# Side-chain swaps in a nanobody against a Bacteroidota shikimate kinase

The nanobody covers a mostly helical patch of shikimate kinase from Bacteroidota, where nonpolar side chains lie among lysines and glutamates. Every structure and outcome here reflects a computed view of the interface, with no laboratory measurement behind it.

Target sequence: MQINFADNVFLTGFMGSGKTTYGAKLARALHRPFIDLDQYIEKKEKISISSIFENFGEAAFRKIEQSCLRELLDKEKKTVIALGGGTICFGDNLEKIKQSGCLIFIDTPAITLAQRLENSKIKRPLLKNKTGEELVKFINEKLAERTKFYEQADIKISGINLTPHRLEHAISEYWK

Starting nanobody: EVQLVESGGGLVQAGGSLRLSCVASGIAISELIIAWYRQPPGNERDWVATILSKHLFYADSVKGRFTVSRDNAKNTLYLQMNSLEPEDTATYYCWDLRQKIWGQGTLVTVSS

Numbering is sequential along each chain. At the start, the binder's CDR2 spans target residues from Glu45 to Ser67, while CDR1, CDR3 and framework Trp47 gather around target Phe56. Each variant is built on, and compared with, the best design so far, called the incumbent.

## Glu31Lys/Phe57Leu

Predicted affinity following Glu31Lys/Phe57Leu turns out higher. CDR1 position 31 has no stable contact with either residue. In CDR2, the smaller Leu57 keeps target Ala60 and Ile64 but releases Lys63, which now hydrogen-bonds to the backbone of binder Leu56. Binder His55 gains a hydrogen bond to target Glu45, and binder Leu52 shifts from target Phe56 and Ile64 toward Ile47. Binder Ile33 also leaves Phe56. CDR2 may be settling better, although neither swap is tested alone. Both carry forward.

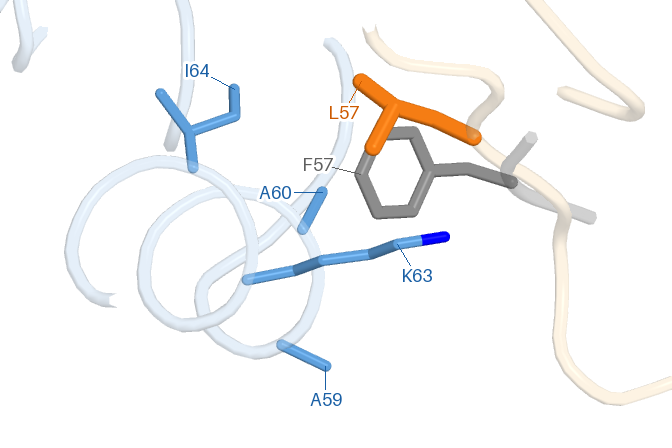
Phe57Leu beside target Ala59, Ala60, Lys63 and Ile64, with the old side chain gray, the new one orange and target residues blue. Throughout, dashed lines are the polar contacts of just the one model drawn; the discussion ignores those that don't recur across predictions.

## Leu56Ile

The Leu56Ile variant's predicted affinity sinks below the incumbent's. The backbone hydrogen bond from this CDR2 position to target Lys63 disappears, as do the contacts of binder Leu52 with target Ile47 and binder Leu57 with target Ala60. New backbone hydrogen bonds to target Glu45 and Asn55 apparently do not compensate. The side chain at 56 may matter through its effect on loop shape.

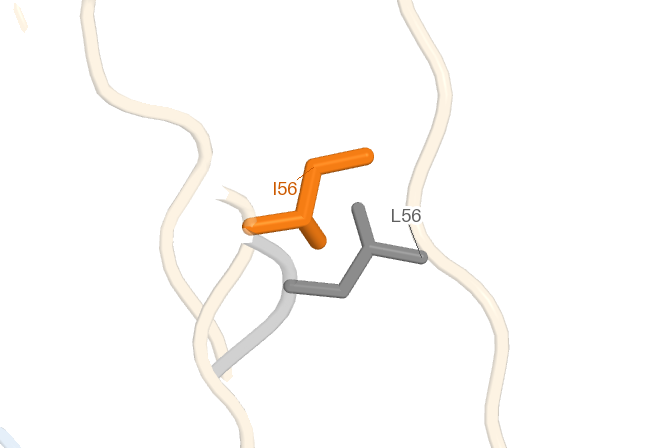
Leu56Ile, with no target residue near enough to be drawn.

## Ser53Val/His55Asp

The Ser53Val/His55Asp variant is predicted to bind the target worse. Both original CDR2 side chains hydrogen-bond to target Glu45. Val53 rests against target Glu45 and Lys46 but can hydrogen-bond only through its backbone. Asp55 keeps target Ile64 yet brings a negative charge close to Glu45. Lost side-chain bonds and repulsion could both contribute.

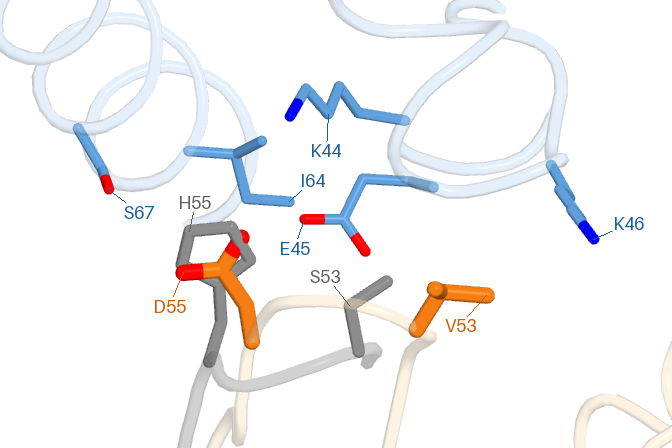
Ser53Val/His55Asp with target Lys44, Glu45, Lys46, Ile64 and Ser67.

## Ala35Trp/Leu56Glu

The binder bearing Ala35Trp/Leu56Glu is expected to engage the target far less tightly than the incumbent does. No reliable arrangement of the complex emerges. Ala35 in CDR1 only grazes target Phe56, and tryptophan may overfill that space, while Glu56 could disturb the backbone that meets target Lys63.

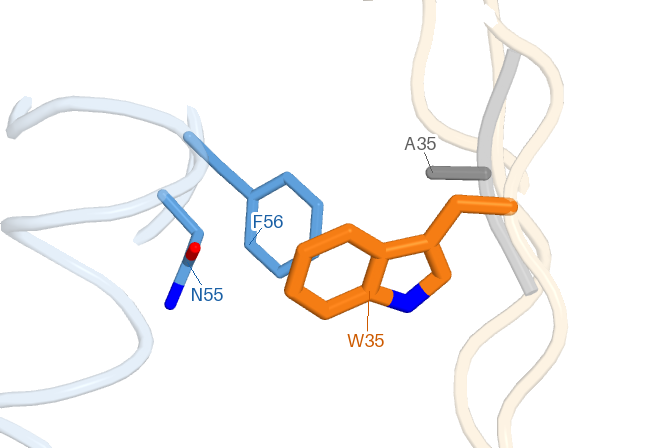
Ala35Trp near target Asn55 and Phe56.

## His55Gln/Leu57Trp

According to the prediction, His55Gln/Leu57Trp makes the binder much worse at holding the target. Its placement becomes uncertain, so new contacts cannot be read. The swaps replace the histidine linking target Glu45 and Ile64 and put a bulky ring where leucine fits against target Ala60 and Ile64. Either could be responsible.

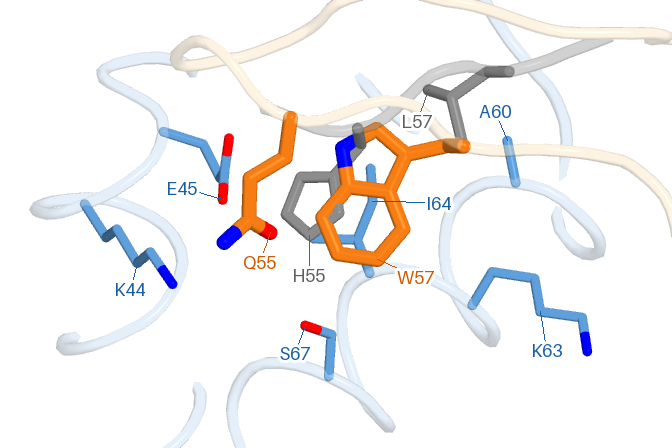
His55Gln/Leu57Trp with target Lys44, Glu45, Ala60, Lys63, Ile64 and Ser67.

## Ile33Glu

Computed affinity following Ile33Glu turns out lower. Ile33 in CDR1 lies against target Ile47, whereas glutamate finds no lasting partner. A carboxylate is costly to bury beside a hydrocarbon side chain, which likely explains the loss.

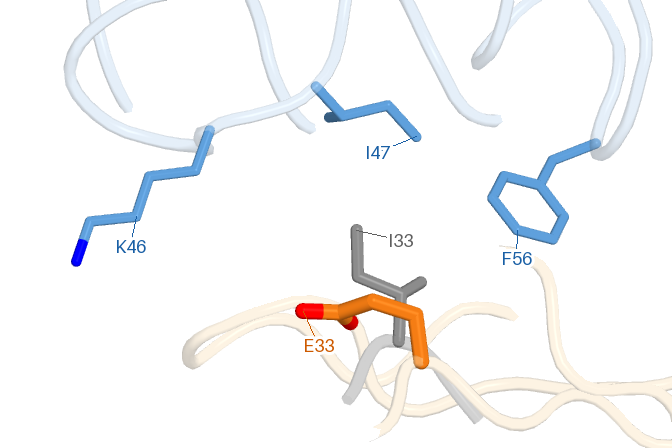
Ile33Glu near target Lys46, Ile47 and Phe56.

## Leu52Ile/His55Arg

The Leu52Ile/His55Arg variant's predicted affinity falls far below the incumbent's. Binder residue 52 moves from target Ile47 and Ile52 to Glu45, Phe56 and Ile64. Arg55 keeps target Ile64, forms a salt bridge with Glu45 and hydrogen-bonds to Ser67. However, binder Leu56 loses its bond to target Lys63, and the binder's own Lys63 approaches that same positive residue. The attractive new pairings seem to come with a less favorable seating.

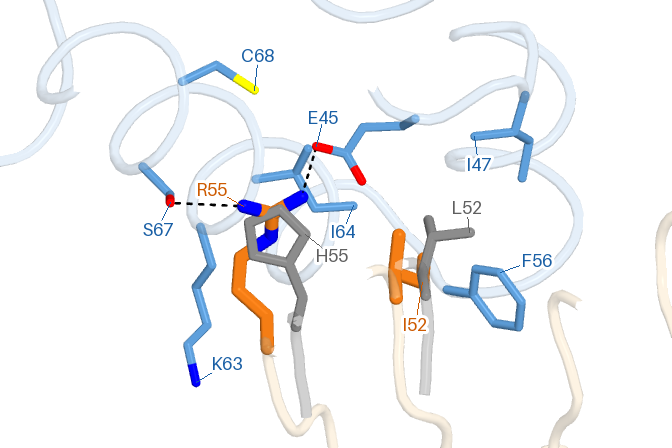
Leu52Ile/His55Arg with target Glu45, Ile47, Phe56, Lys63, Ile64, Ser67 and Cys68.

## Ile33Leu/Thr50Asn

The Ile33Leu/Thr50Asn variant binds the target worse in the model. Leu33 still meets target Ile47, and Asn50 in CDR2 still meets target Phe56, but binder His55 loses its hydrogen bond to target Glu45. Altered shape at either position, or a more polar group beside the aromatic ring, may shift the loop.

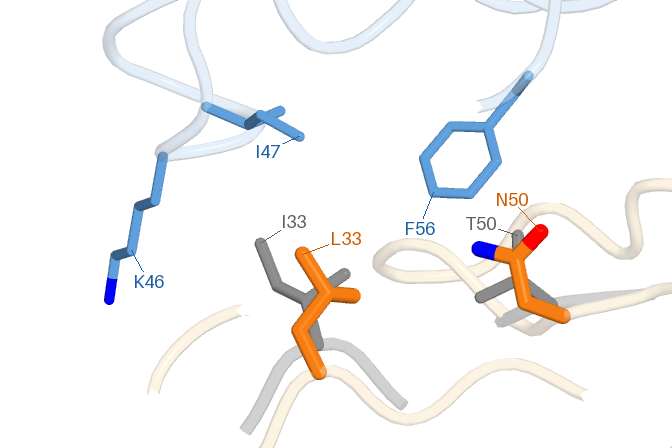
Ile33Leu/Thr50Asn near target Lys46, Ile47 and Phe56.

## Leu52Pro

The binder bearing Leu52Pro is predicted to engage the target far less tightly than the incumbent does. The model cannot place it with confidence. Proline lacks leucine's reach toward target Ile47 and Ile52, and its ring restricts the backbone, plausibly distorting CDR2.

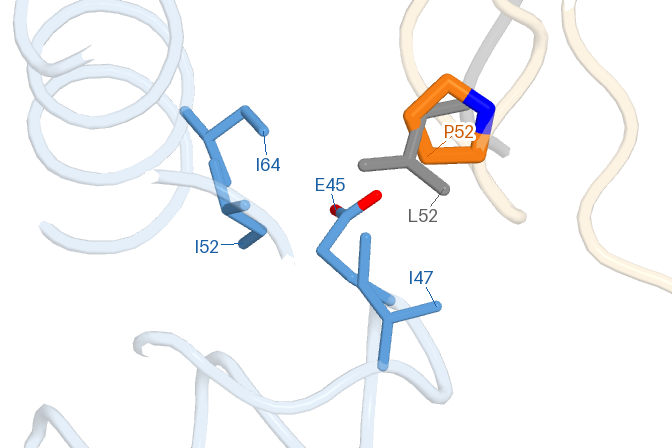
Leu52Pro with target Glu45, Ile47, Ile52 and Ile64.

## Ser53Asp/Leu56Asn

According to the prediction, Ser53Asp/Leu56Asn leaves the binder much worse at holding the target. Asp53 trades serine's hydrogen bond to target Glu45 for a salt bridge with Lys46, and binder His55 gains target Ser67. Asn56, like isoleucine before it, loses the backbone bond to target Lys63. The new contacts apparently cannot replace those anchors.

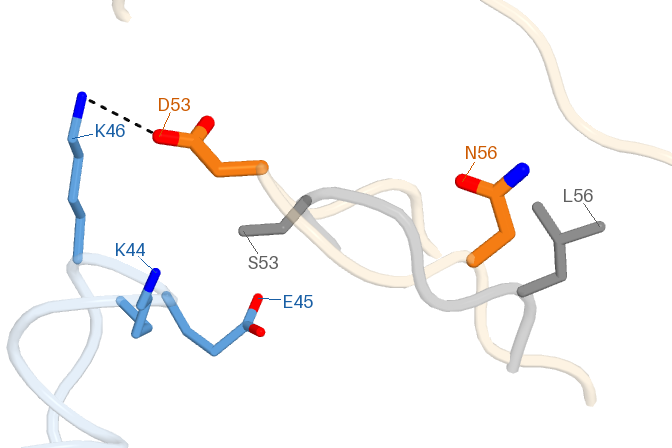
Ser53Asp/Leu56Asn with target Lys44, Glu45 and Lys46.

## Ala35Gln/Leu52Val

Modelled affinity following Ala35Gln/Leu52Val turns out far lower. Both new side chains touch target Phe56, as does binder Leu57, but the shorter Val52 gives up target Ile47 and Ile52. That loss, or a polar amide pressed against the ring, may outweigh the added contact.

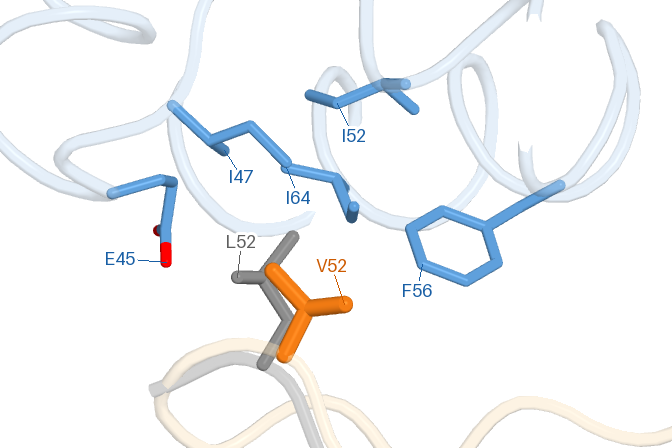
Leu52Val with target Glu45, Ile47, Ile52, Phe56 and Ile64.

## Leu52Phe/Leu57Lys

The Leu52Phe/Leu57Lys variant's predicted affinity drops far beneath the incumbent's. No dependable binding geometry results. Phenylalanine may crowd target Ile47 and Ile52, while lysine brings charge to the nonpolar Ala60 and Ile64 surface, close to target Lys63.

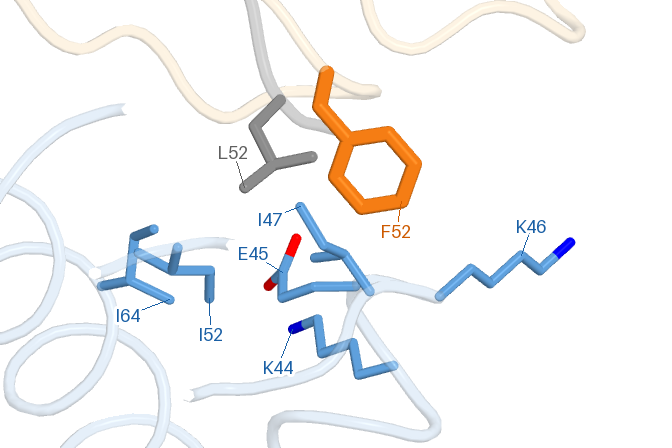
Leu52Phe, laid onto the earlier design's pose, with target Lys44, Glu45, Lys46, Ile47, Ile52 and Ile64.

## Leu57Arg/Leu97Ile

The Leu57Arg/Leu97Ile variant is computed to bind the target much worse. Its position on the target is unresolved. Arginine again puts positive charge near target Lys63. In CDR3, Leu97 nestles among target Ile47, Asn55 and Phe56, and isoleucine's different branching might fit there less well.

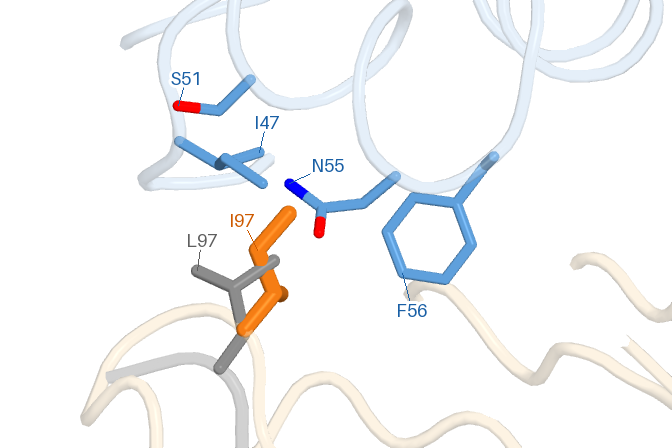
Leu97Ile with target Ile47, Ser51, Asn55 and Phe56.

## Leu57Arg/Leu97Asn

The binder bearing Leu57Arg/Leu97Asn is expected to hold the target far less tightly than the incumbent does. Again no trustworthy complex appears. Asparagine replaces a nonpolar contact with target Ile47 and Phe56 by a polar group, but the shared Arg57 could account for both this result and the previous one.

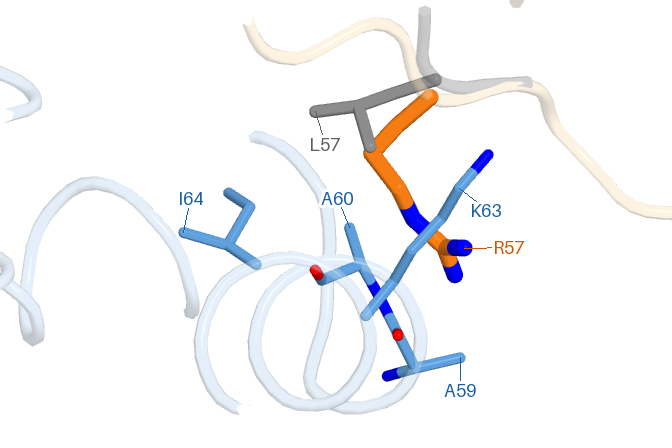
Leu57Arg, laid onto the earlier design's pose, with target Ala59, Ala60, Lys63 and Ile64.

## Leu52Ile

According to the prediction, Leu52Ile makes the binder better at holding the target. The new side chain keeps target Ile47 and exchanges target Ile52 for Phe56, while binder Ala35 closes in on the same ring. Isoleucine seems to bridge Ile47 and Phe56 without costing CDR2 its hydrogen bonds. The earlier loss with Leu52Ile/His55Arg therefore points to arginine, at least in that combination. Leu52Ile carries forward.

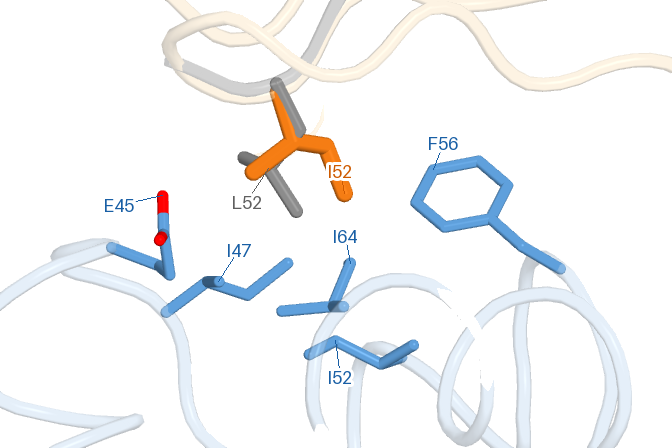
Leu52Ile with target Glu45, Ile47, Ile52, Phe56 and Ile64.

## Ile33Thr/Leu57Ala

Predicted affinity following Ile33Thr/Leu57Ala turns out far lower. Thr33 touches target Ile47 and Phe56, but Ala57 retains only Ala60, losing Ile64, and binder Ile52 slips off target Ile47. Binder His55 and Arg98 gain hydrogen bonds to target Ser67 and the Glu45 backbone, respectively, which evidently fail to offset the reduced nonpolar bulk.

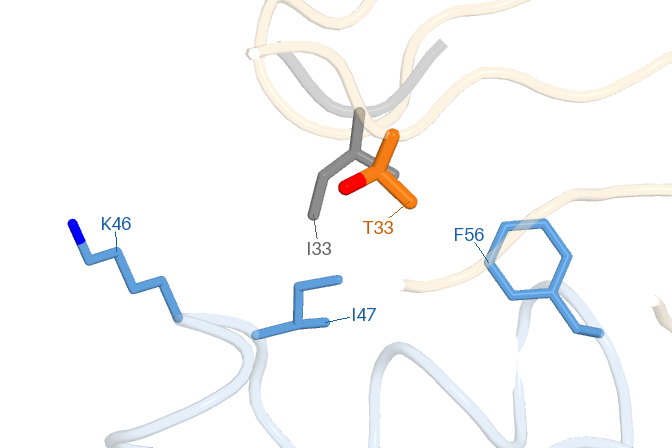
Ile33Thr near target Lys46, Ile47 and Phe56.

## Ser53Tyr/Leu97Pro

The Ser53Tyr/Leu97Pro variant's computed affinity sinks far below the incumbent's. The model settles on no convincing orientation. Tyrosine may be too large to reproduce serine's bond to target Glu45, and proline could bend CDR3 away from target Ile47, Asn55 and Phe56.

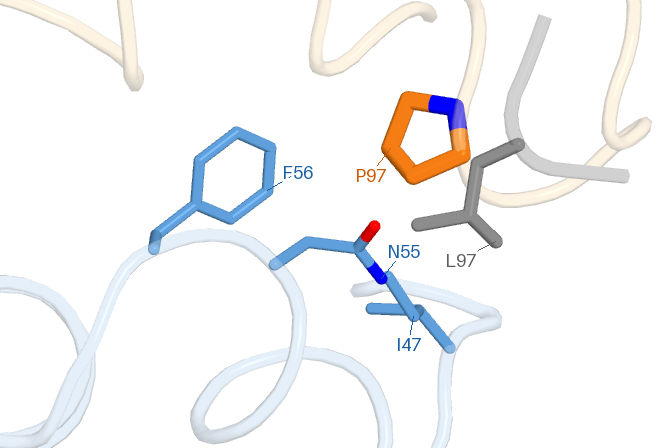
Leu97Pro with target Ile47, Asn55 and Phe56.

## The resulting design

The best design carries Glu31Lys/Leu52Ile/Phe57Leu. It is predicted to bind far better than the starting nanobody, with moderate confidence in the interface.

Final sequence: EVQLVESGGGLVQAGGSLRLSCVASGIAISKLIIAWYRQPPGNERDWVATIISKHLLYADSVKGRFTVSRDNAKNTLYLQMNSLEPEDTATYYCWDLRQKIWGQGTLVTVSS

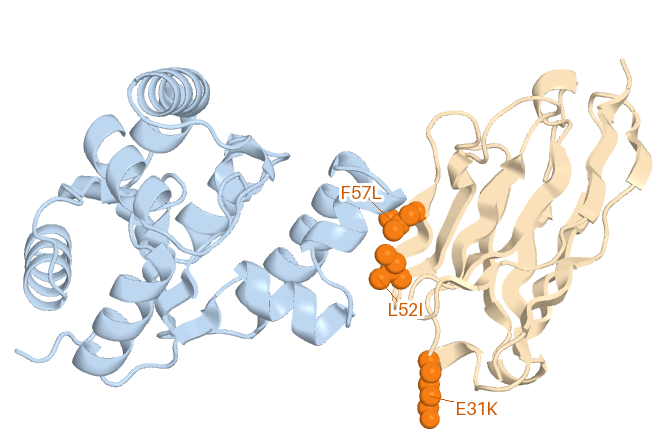
The final complex, with the target pale blue, the binder pale orange and side chains that differ from the start as orange spheres.

## What the predictions favor

The predictions favor medium-sized aliphatic side chains around target Ile47 and Phe56, supplied by binder Ile33, Ile52 and Leu97. Binder Ala35, Trp47 and Thr50 complete the surroundings of Phe56, and Trp95 meets target Asn55. Binder Leu57 suits target Ala60 and Ile64.

At the polar edge, they favor binder Ser53 and His55 as hydrogen-bond partners for target Glu45, and Leu56, whose backbone bonds to target Lys63. Binder Lys54 pairs with target Glu71, despite lying near Lys44, and Arg98 bonds to the target's Lys46 backbone. Neither is varied.

The modelled losses argue against glutamate at binder position 33, proline at 52 and replacing Leu56. Paired swaps caution, less conclusively, against larger residues at 35, acids facing target Glu45, arginine at 55, and charged, very large or very small residues at 57. An added salt bridge does not rescue a variant that gives up the existing CDR2 anchors.